Our starting design is an antibody Fv, and its target is an SCP2 sterol-binding domain-containing protein from Marivivens. Every structure and binding outcome here comes from computation, not experiment.

Target sequence: MTFEDNVAIIRKGTERASLSDTLKFDCGDDGCIVLGPEGVATADAPADCTIRISTDNLSKLLHGKLNPMTGVMMGKLKVSGNPAVAMKLGQLISQSL

Starting design: VH: QVQLVESGPALVKPTQTLTLTCSFSGFSLDSDDVSLSWIRQPPGKALEWLALIIYIDGKSYSSSLKTRLTISKDTSKSQVVLTMTNMDPVDTATYYCARLVSRGGGRIPFLDLWGRGTLVTVSS VL: QPVLTQPPSASGTPGQRVTISCSGSSSDIEYLYISWYQQVPGTAPKLLIYGNNKRPSGVPDRFSGSKSATSASLAISGLQSEDEADYYCAAVDEFGSPSVVFGGGTKLTVL

Here is the predicted structure of the unmutated complex.
Amino acid sequence: MTFEDNVAIIRKGTERASLSDTLKFDCGDDGCIVLGPEGVATADAPADCTIRISTDNLSKLLHGKLNPMTGVMMGKLKVSGNPAVAMKLGQLISQSL
Amino acid sequence: QVQLVESGPALVKPTQTLTLTCSFSGFSLDSDDVSLSWIRQPPGKALEWLALIIYIDGKSYSSSLKTRLTISKDTSKSQVVLTMTNMDPVDTATYYCARLVSRGGGRIPFLDLWGRGTLVTVSS
Amino acid sequence: QPVLTQPPSASGTPGQRVTISCSGSSSDIEYLYISWYQQVPGTAPKLLIYGNNKRPSGVPDRFSGSKSATSASLAISGLQSEDEADYYCAAVDEFGSPSVVFGGGTKLTVL
């Protein structure tokens, strides 16, 4: 799965729901995905919560192949900012499936 | 058929180390949608989470008790073990083993199964 | 780590509807899934509600849950004497330092 594939899944998952806060996926050299009240962008911008994660691991997370809790405990995701905002990820996974 | 049973000493002296075992049956600790947790409850007081362990030996601990706690598992015996050092009378509580599951497309986490608990009294 | 606050007690008479609240800040609870546990005195806690409003098999439909951005609520309609118990809300913080958080518990008395 590519970075652009993940962006498409996230856009589809957020069509009928919005965040009241901002959430960023920082995929390193592949780029950043920011979700917020105004939709999805692929710019590296400040966010209320940042999840540092590889493109491959983000794909697994979005397809329900990686449990968020175990991902944190294994070091596959690193969370900064307000982690309560990251809980919205579970809703995105449900909507993308 | 699905069961959690706590075992360990009923009485511990101050400064001693407590070792508790949770024996589980009717399921396996072999996927990322199941984990085991320890929770305690002092008499007449609220539930307090202590630690959890996932199938790949990932561990997490209560921040206030982290330096005193060790959780481990023995998958060949279907057991999870909690060790708590330097016991004090304030640690007198019922200790529960509980199963944390993640269910549905959103992987909704909750404690679906609790053991009956074991009372540990810390007294000189 | 989020903080969940419950009233220490609640009461009602048989047949009444009683609600028990579980409060957090909007940043602490808005995106959390809340579960509810019943603890009859002398017994282990038992799951009543998960995922804010989902009832597992075997739990009577007079128990219901709801959640807003800043609070969660357990409702018990048609109150019965066996509902006298302690009730705890809880959440799992998966993304911070992974942990389980409990409210302080509410002692429900059936008069």

We number residues sequentially along each chain, not by an antibody scheme. The Fv sits on a largely helical surface rich in methionine. Heavy-chain L52, I54 and I56 cover target M69, T70, M73 and M74, while heavy-chain D32 and S102 hydrogen-bond to N67 in a target loop. Light-chain F95 lies against target P68, V79, A86, M87 and L89. Each step mutates the best design so far, which we'll call the parent sequence.

## Step 1: Heavy-chain R107K

Heavy-chain R107K, in CDR-H3, likely favors complex formation. Like arginine, lysine hydrogen-bonds to the backbone of target G64 and rests against N67, but it also reaches P68. Meanwhile, heavy-chain D33 gains a hydrogen bond to target N67 as heavy-chain D32 loses some contact there. The slimmer lysine tip may fit this loop better. We carry K107 forward.

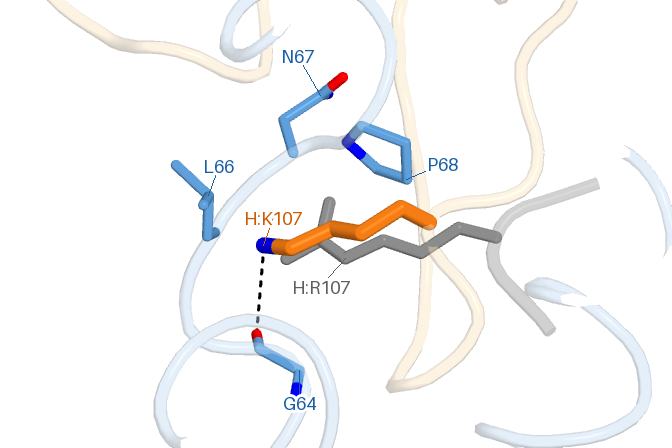
Heavy-chain R107K, with the old side chain in gray, the new one in orange, and target G64, L66, N67 and P68 in blue. Dashes in these pictures mark polar contacts in a single prediction; only those that persist from model to model count as bonds in the text.

## Step 2: Heavy-chain K59F

For the heavy-chain K59F variant, we'd expect binding on par with that of the parent sequence. Both side chains at this CDR-H2 position only graze target M73, so the ring seems to find little surface to bury. We keep K59.

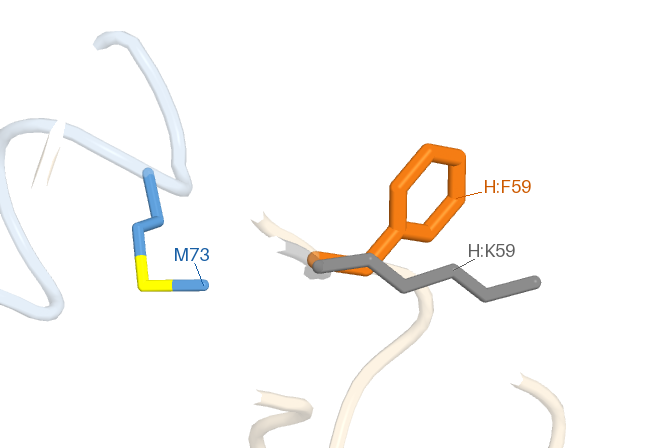
Heavy-chain K59F beside target M73.

## Step 3: Heavy-chain S60Y

Consider heavy-chain S60Y, one position along. Relative to the parent sequence, predicted affinity is lowered. Tyrosine, like serine, hardly meets target M73, yet the binder adopts a different pose. The ring may be awkward to accommodate, though the local contacts don't show why. Serine stays.

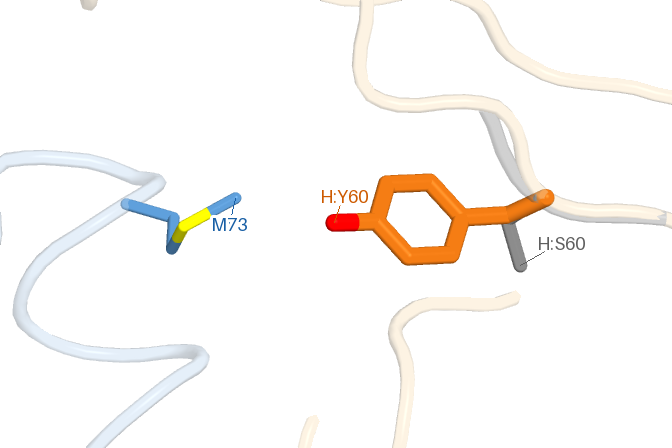
Heavy-chain S60Y near target M73, with the old binder laid onto the new pose.

## Step 4: Light-chain G96V

Following light-chain G96V, in CDR-L3, this binder is predicted to hold the target much less tightly. Glycine only brushes target P83. With valine the pose shifts: the residue's backbone hydrogen-bonds to target T70, and light-chain F95 comes away from target M87. The new bond apparently doesn't repay the rearrangement, and we keep glycine.

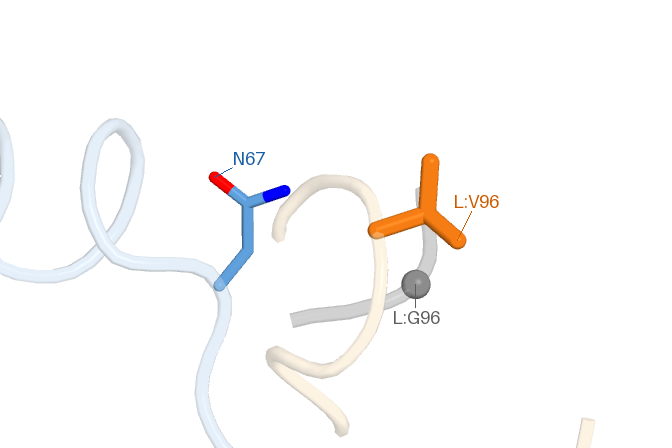
Light-chain G96V and target N67, with the old binder laid onto the new pose.

## Step 5: Heavy-chain R103L and K107W

Now it is heavy-chain R103L with K107W that we evaluate, and the result is a tighter predicted binder than the parent sequence. Neither residue at 103 makes lasting contact with the target. At 107, tryptophan gives up lysine's hydrogen bond to target G64 and spreads across L61, P68, M87, G90 and I93, a nonpolar patch suited to a broad ring.

Heavy-chain I108 and light-chain Y33 now engage target S94, and light-chain F95 reaches target P83, although heavy-chain S102 loses its bond to target N67. The contacts suggest a role for tryptophan, but the two CDR-H3 mutations aren't tested apart. Both enter the parent sequence.

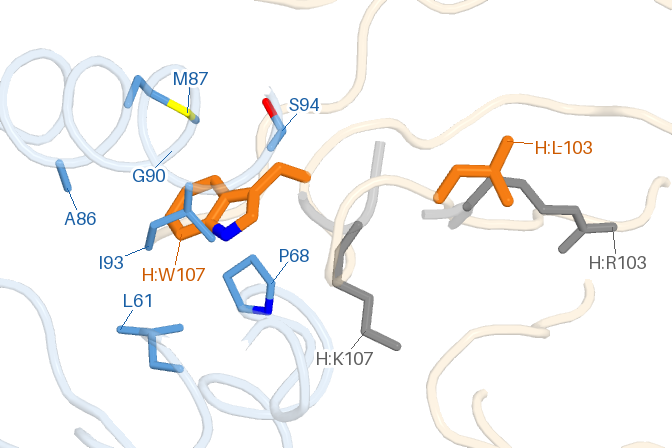
Heavy-chain K107W and R103L, with target L61, P68, M87, G90, I93 and S94.

## Step 6: Heavy-chain I56E

We evaluate heavy-chain I56E, which neither helps nor hurts computed binding. Isoleucine in CDR-H2 leans on target M74, and so does glutamate. Its methylene groups may supply that contact while the charge stays in water. The parent sequence retains I56.

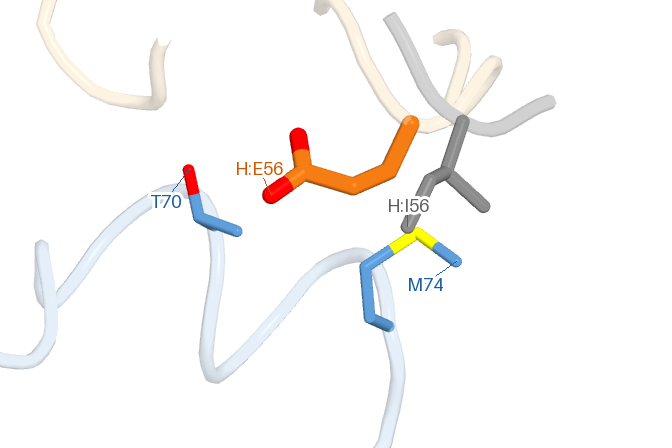
Heavy-chain I56E beside target T70 and M74.

## Step 7: Light-chain L32E and P98Y

Together, light-chain L32E and P98Y likely disfavor complex formation strongly. Position 32, in CDR-L1, only skims target M87 either way in this comparison. In CDR-L3, tyrosine keeps proline's contacts with target M69 and M73 and adds V72.

But heavy-chain L52 loses target M73, and heavy-chain L100 and light-chain E94 both lose target M69. The ring may crowd its neighbors, or the new charge may be poorly placed; we can't separate the two. Neither mutation is kept.

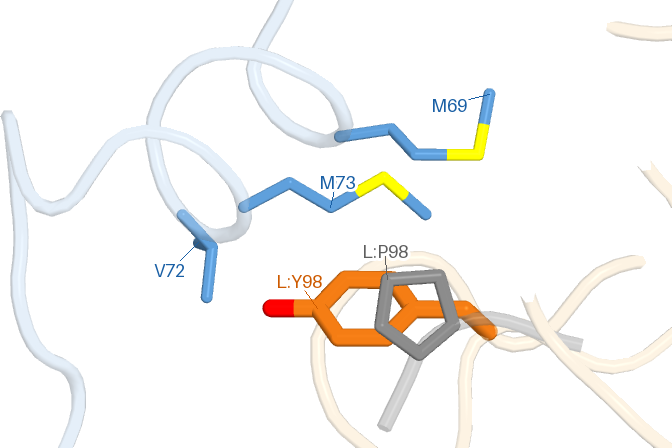
Light-chain P98Y with target M69, V72 and M73.

## Step 8: Light-chain F95L

For light-chain F95L, we'd expect stronger binding than the parent sequence offers. Leucine keeps phenylalanine's contacts with target P68, V79 and M87 and gives up V72, P83 and A86. Those losses don't explain a gain, but a smaller, more adaptable side chain may settle into this nonpolar patch with less strain. L95 goes forward.

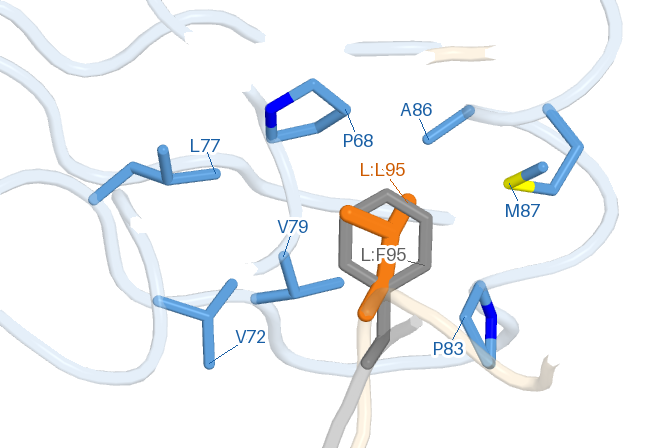
Light-chain F95L among target P68, V72, V79, P83, A86 and M87.

## Step 9: Heavy-chain G58I and G105E

Consider heavy-chain G58I with G105E. Predicted affinity falls sharply. In the parent sequence, G58 in CDR-H2 grazes target M73, while G105 in CDR-H3 skirts the target's loop around G64 and its terminal L97. The variant can't be placed reliably, so we have no new contacts to read. Either glycine might provide needed room or flexibility, and we keep both.

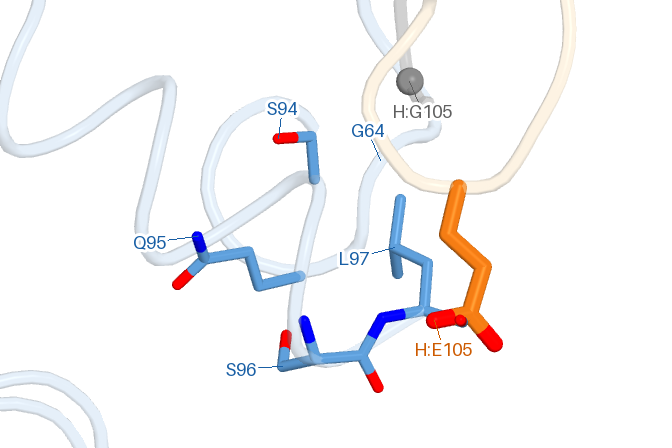
Heavy-chain G105E near target G64, S94 and L97, with the variant laid onto the earlier design's pose.

## Step 10: Heavy-chain D32E

Following heavy-chain D32E, in CDR-H1, the binder is expected to hold on about as tightly as the parent sequence. Aspartate touches target N67 and bonds to it through its own backbone. The longer glutamate extends to target L66 and T70 and adds hydrogen bonding, perhaps only replacing bonds otherwise made with water. D32 stays.

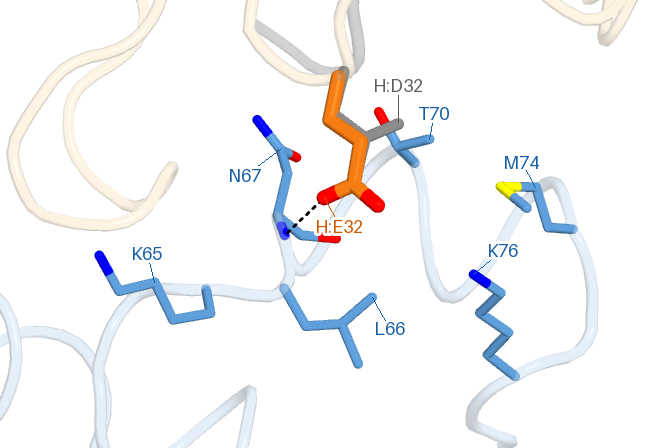
Heavy-chain D32E with target L66, N67 and T70.

## Step 11: Heavy-chain L52D and G105F

Here it is heavy-chain L52D with G105F under evaluation, and the modelled binder is looser than the parent sequence. Phenylalanine lies against target G64, I93 and L97, going beyond glycine's faint contacts. Aspartate, however, largely loses leucine's hold on target M69 and M73. A carboxylate is plausibly a poor partner for methionines, but either mutation could be responsible. We take neither.

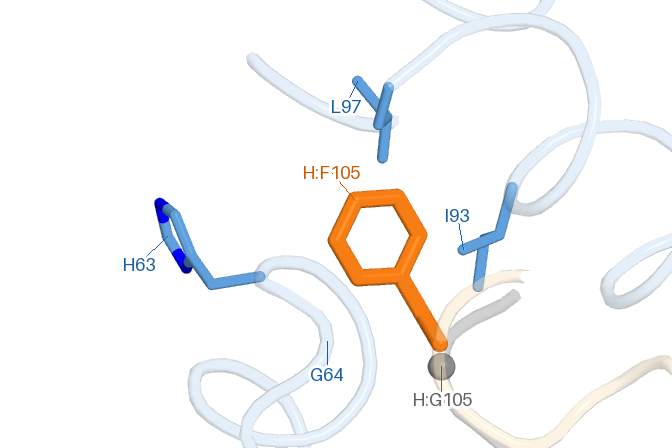
Heavy-chain G105F with target H63, G64, I93 and L97.

## Step 12: Heavy-chain G105F and W107F

We evaluate heavy-chain G105F with W107F, a pairing that greatly hurts predicted binding. F105 reaches target H63, G64, S94 and L97. F107 keeps target P68 but leaves the rest of tryptophan's patch for G64, L66 and N67. Heavy-chain D33 also loses its bond to target N67, and heavy-chain I108 leaves target S94. Vacating the nonpolar patch may be the cost, whichever mutation drives it. The parent sequence stands.

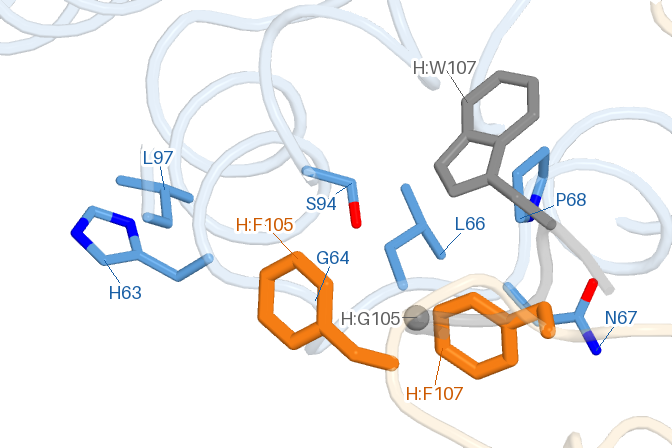
Heavy-chain W107F and G105F with target H63, G64, N67, P68, S94 and L97.

## Step 13: Heavy-chain G105Y

On its own, heavy-chain G105Y likely disfavors complex formation. Where glycine makes only glancing contact, tyrosine rests on target H63 and G64 and hydrogen-bonds to the H63 backbone. Yet heavy-chain W107 loses target L61 and M87, and heavy-chain D33 loses target N67. A ring here seems to draw CDR-H3 out of position, so we keep glycine.

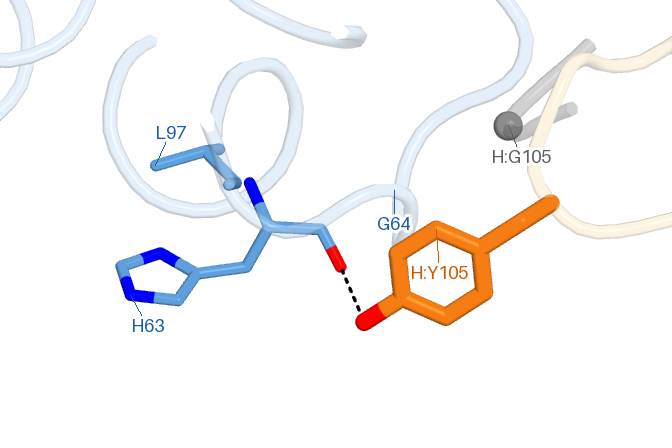
Heavy-chain G105Y with target H63, G64 and L97.

## Step 14: Heavy-chain I54R

For heavy-chain I54R, in CDR-H2, we'd expect far weaker binding than with the parent sequence. Isoleucine sits on target T70 and M73. Arginine hydrogen-bonds to target N67 and T70 and lies along M69 and M73, but heavy-chain L100 loses target M69 and light-chain L95 loses target V79. A long, charged side chain among methionines may cost more than its bonds return. I54 stays.

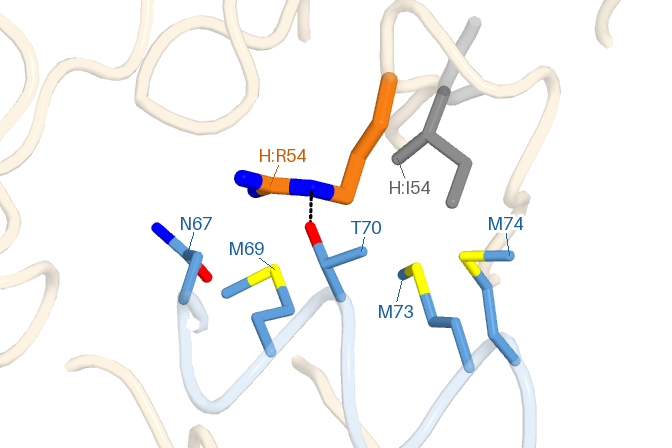
Heavy-chain I54R with target N67, M69, T70 and M73.

## Step 15: Heavy-chain G106D

Consider heavy-chain G106D, in CDR-H3. Computed affinity drops far below that of the parent sequence. Glycine brushes target N67 and P68, whereas aspartate hydrogen-bonds to target S94. Heavy-chain W107 trades target L61 and M87 for G64 and N67, and heavy-chain D33 loses its bond to target N67. As in step 13, a new contact seems to unseat the tryptophan. We keep G106.

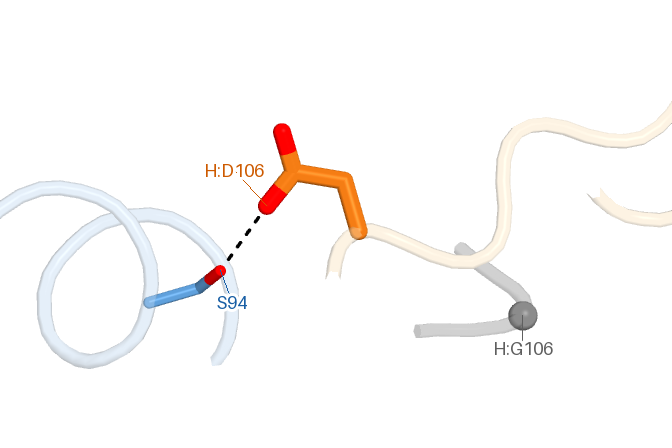
Heavy-chain G106D and target S94, with the old binder laid onto the new pose.

## Step 16: Heavy-chain I54V

Following heavy-chain I54V, predicted binding is about as tight as before. Valine loses isoleucine's contact with target T70 but keeps M73. Set beside arginine, this suggests that compact, nonpolar character matters more than reaching target T70. The parent sequence is unchanged.

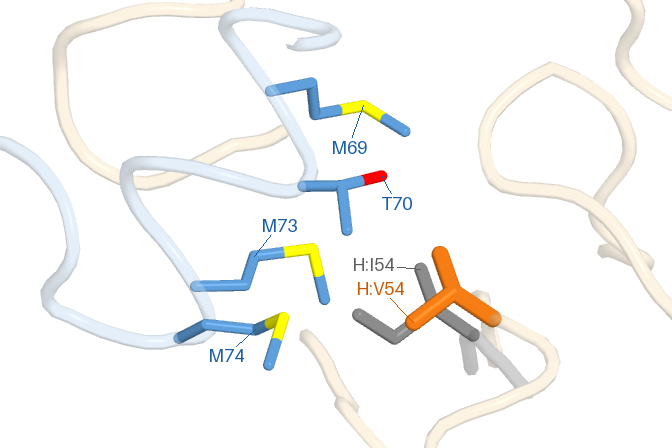
Heavy-chain I54V with target M69, T70, M73 and M74.

## Step 17: Light-chain G96P

It is light-chain G96P that we evaluate now, and its predicted binding roughly matches the parent sequence. Glycine here grazes target V72; proline settles against target P83, and light-chain L95 picks up target V72. So glycine isn't essential, and valine's trouble may lie in its branching or backbone preferences. With no clear gain, G96 stays.

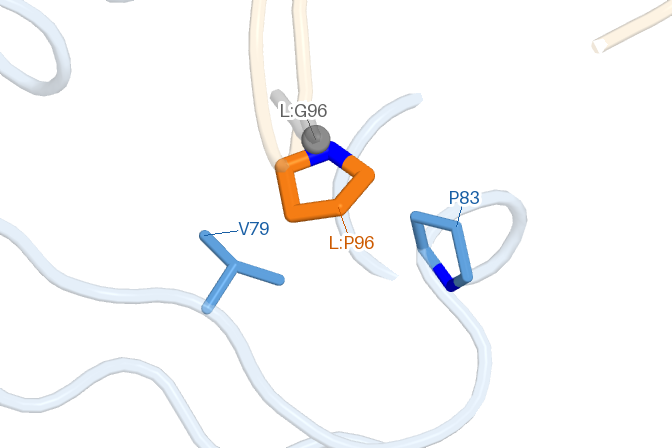
Light-chain G96P with target V79 and P83.

## What this target wants

The best design carries heavy-chain R103L and R107W, the latter by way of lysine, and light-chain F95L. Its interface is modelled with confidence, and its predicted binding is far better than at the start.

Final design: VH: QVQLVESGPALVKPTQTLTLTCSFSGFSLDSDDVSLSWIRQPPGKALEWLALIIYIDGKSYSSSLKTRLTISKDTSKSQVVLTMTNMDPVDTATYYCARLVSLGGGWIPFLDLWGRGTLVTVSS VL: QPVLTQPPSASGTPGQRVTISCSGSSSDIEYLYISWYQQVPGTAPKLLIYGNNKRPSGVPDRFSGSKSATSASLAISGLQSEDEADYYCAAVDELGSPSVVFGGGTKLTVL

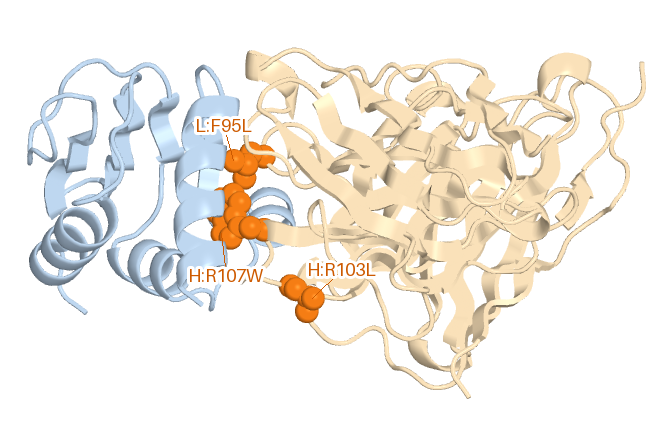
The final complex, with the target in pale blue, the binder in pale orange, and side chains that differ from the start as orange spheres.

The predictions favor well-fitted nonpolar side chains. At heavy-chain 107, that means tryptophan, introduced alongside L103, spanning target L61, P68, M87, G90 and I93. At light-chain 95, it means leucine over phenylalanine against target P68, V79 and M87. Heavy-chain L52, I54 and L100 and light-chain P98 cover target M69 and M73, with valine acceptable at heavy-chain 54. Polar partners complete the interface: heavy-chain D32 and D33 for target N67, and light-chain Y33 for target S94.

The predictions also favor leaving heavy-chain 105 and 106 as glycine, and avoiding arginine at heavy-chain 54, tyrosine at heavy-chain 60 and valine at light-chain 96. Charge at heavy-chain 52 and bulk at light-chain 98 are suspect, though each appears only in a pair, while glutamate is tolerated at heavy-chain 32 and 56. On this target, a new hydrogen bond tends not to improve predicted binding when the nonpolar packing around it is lost.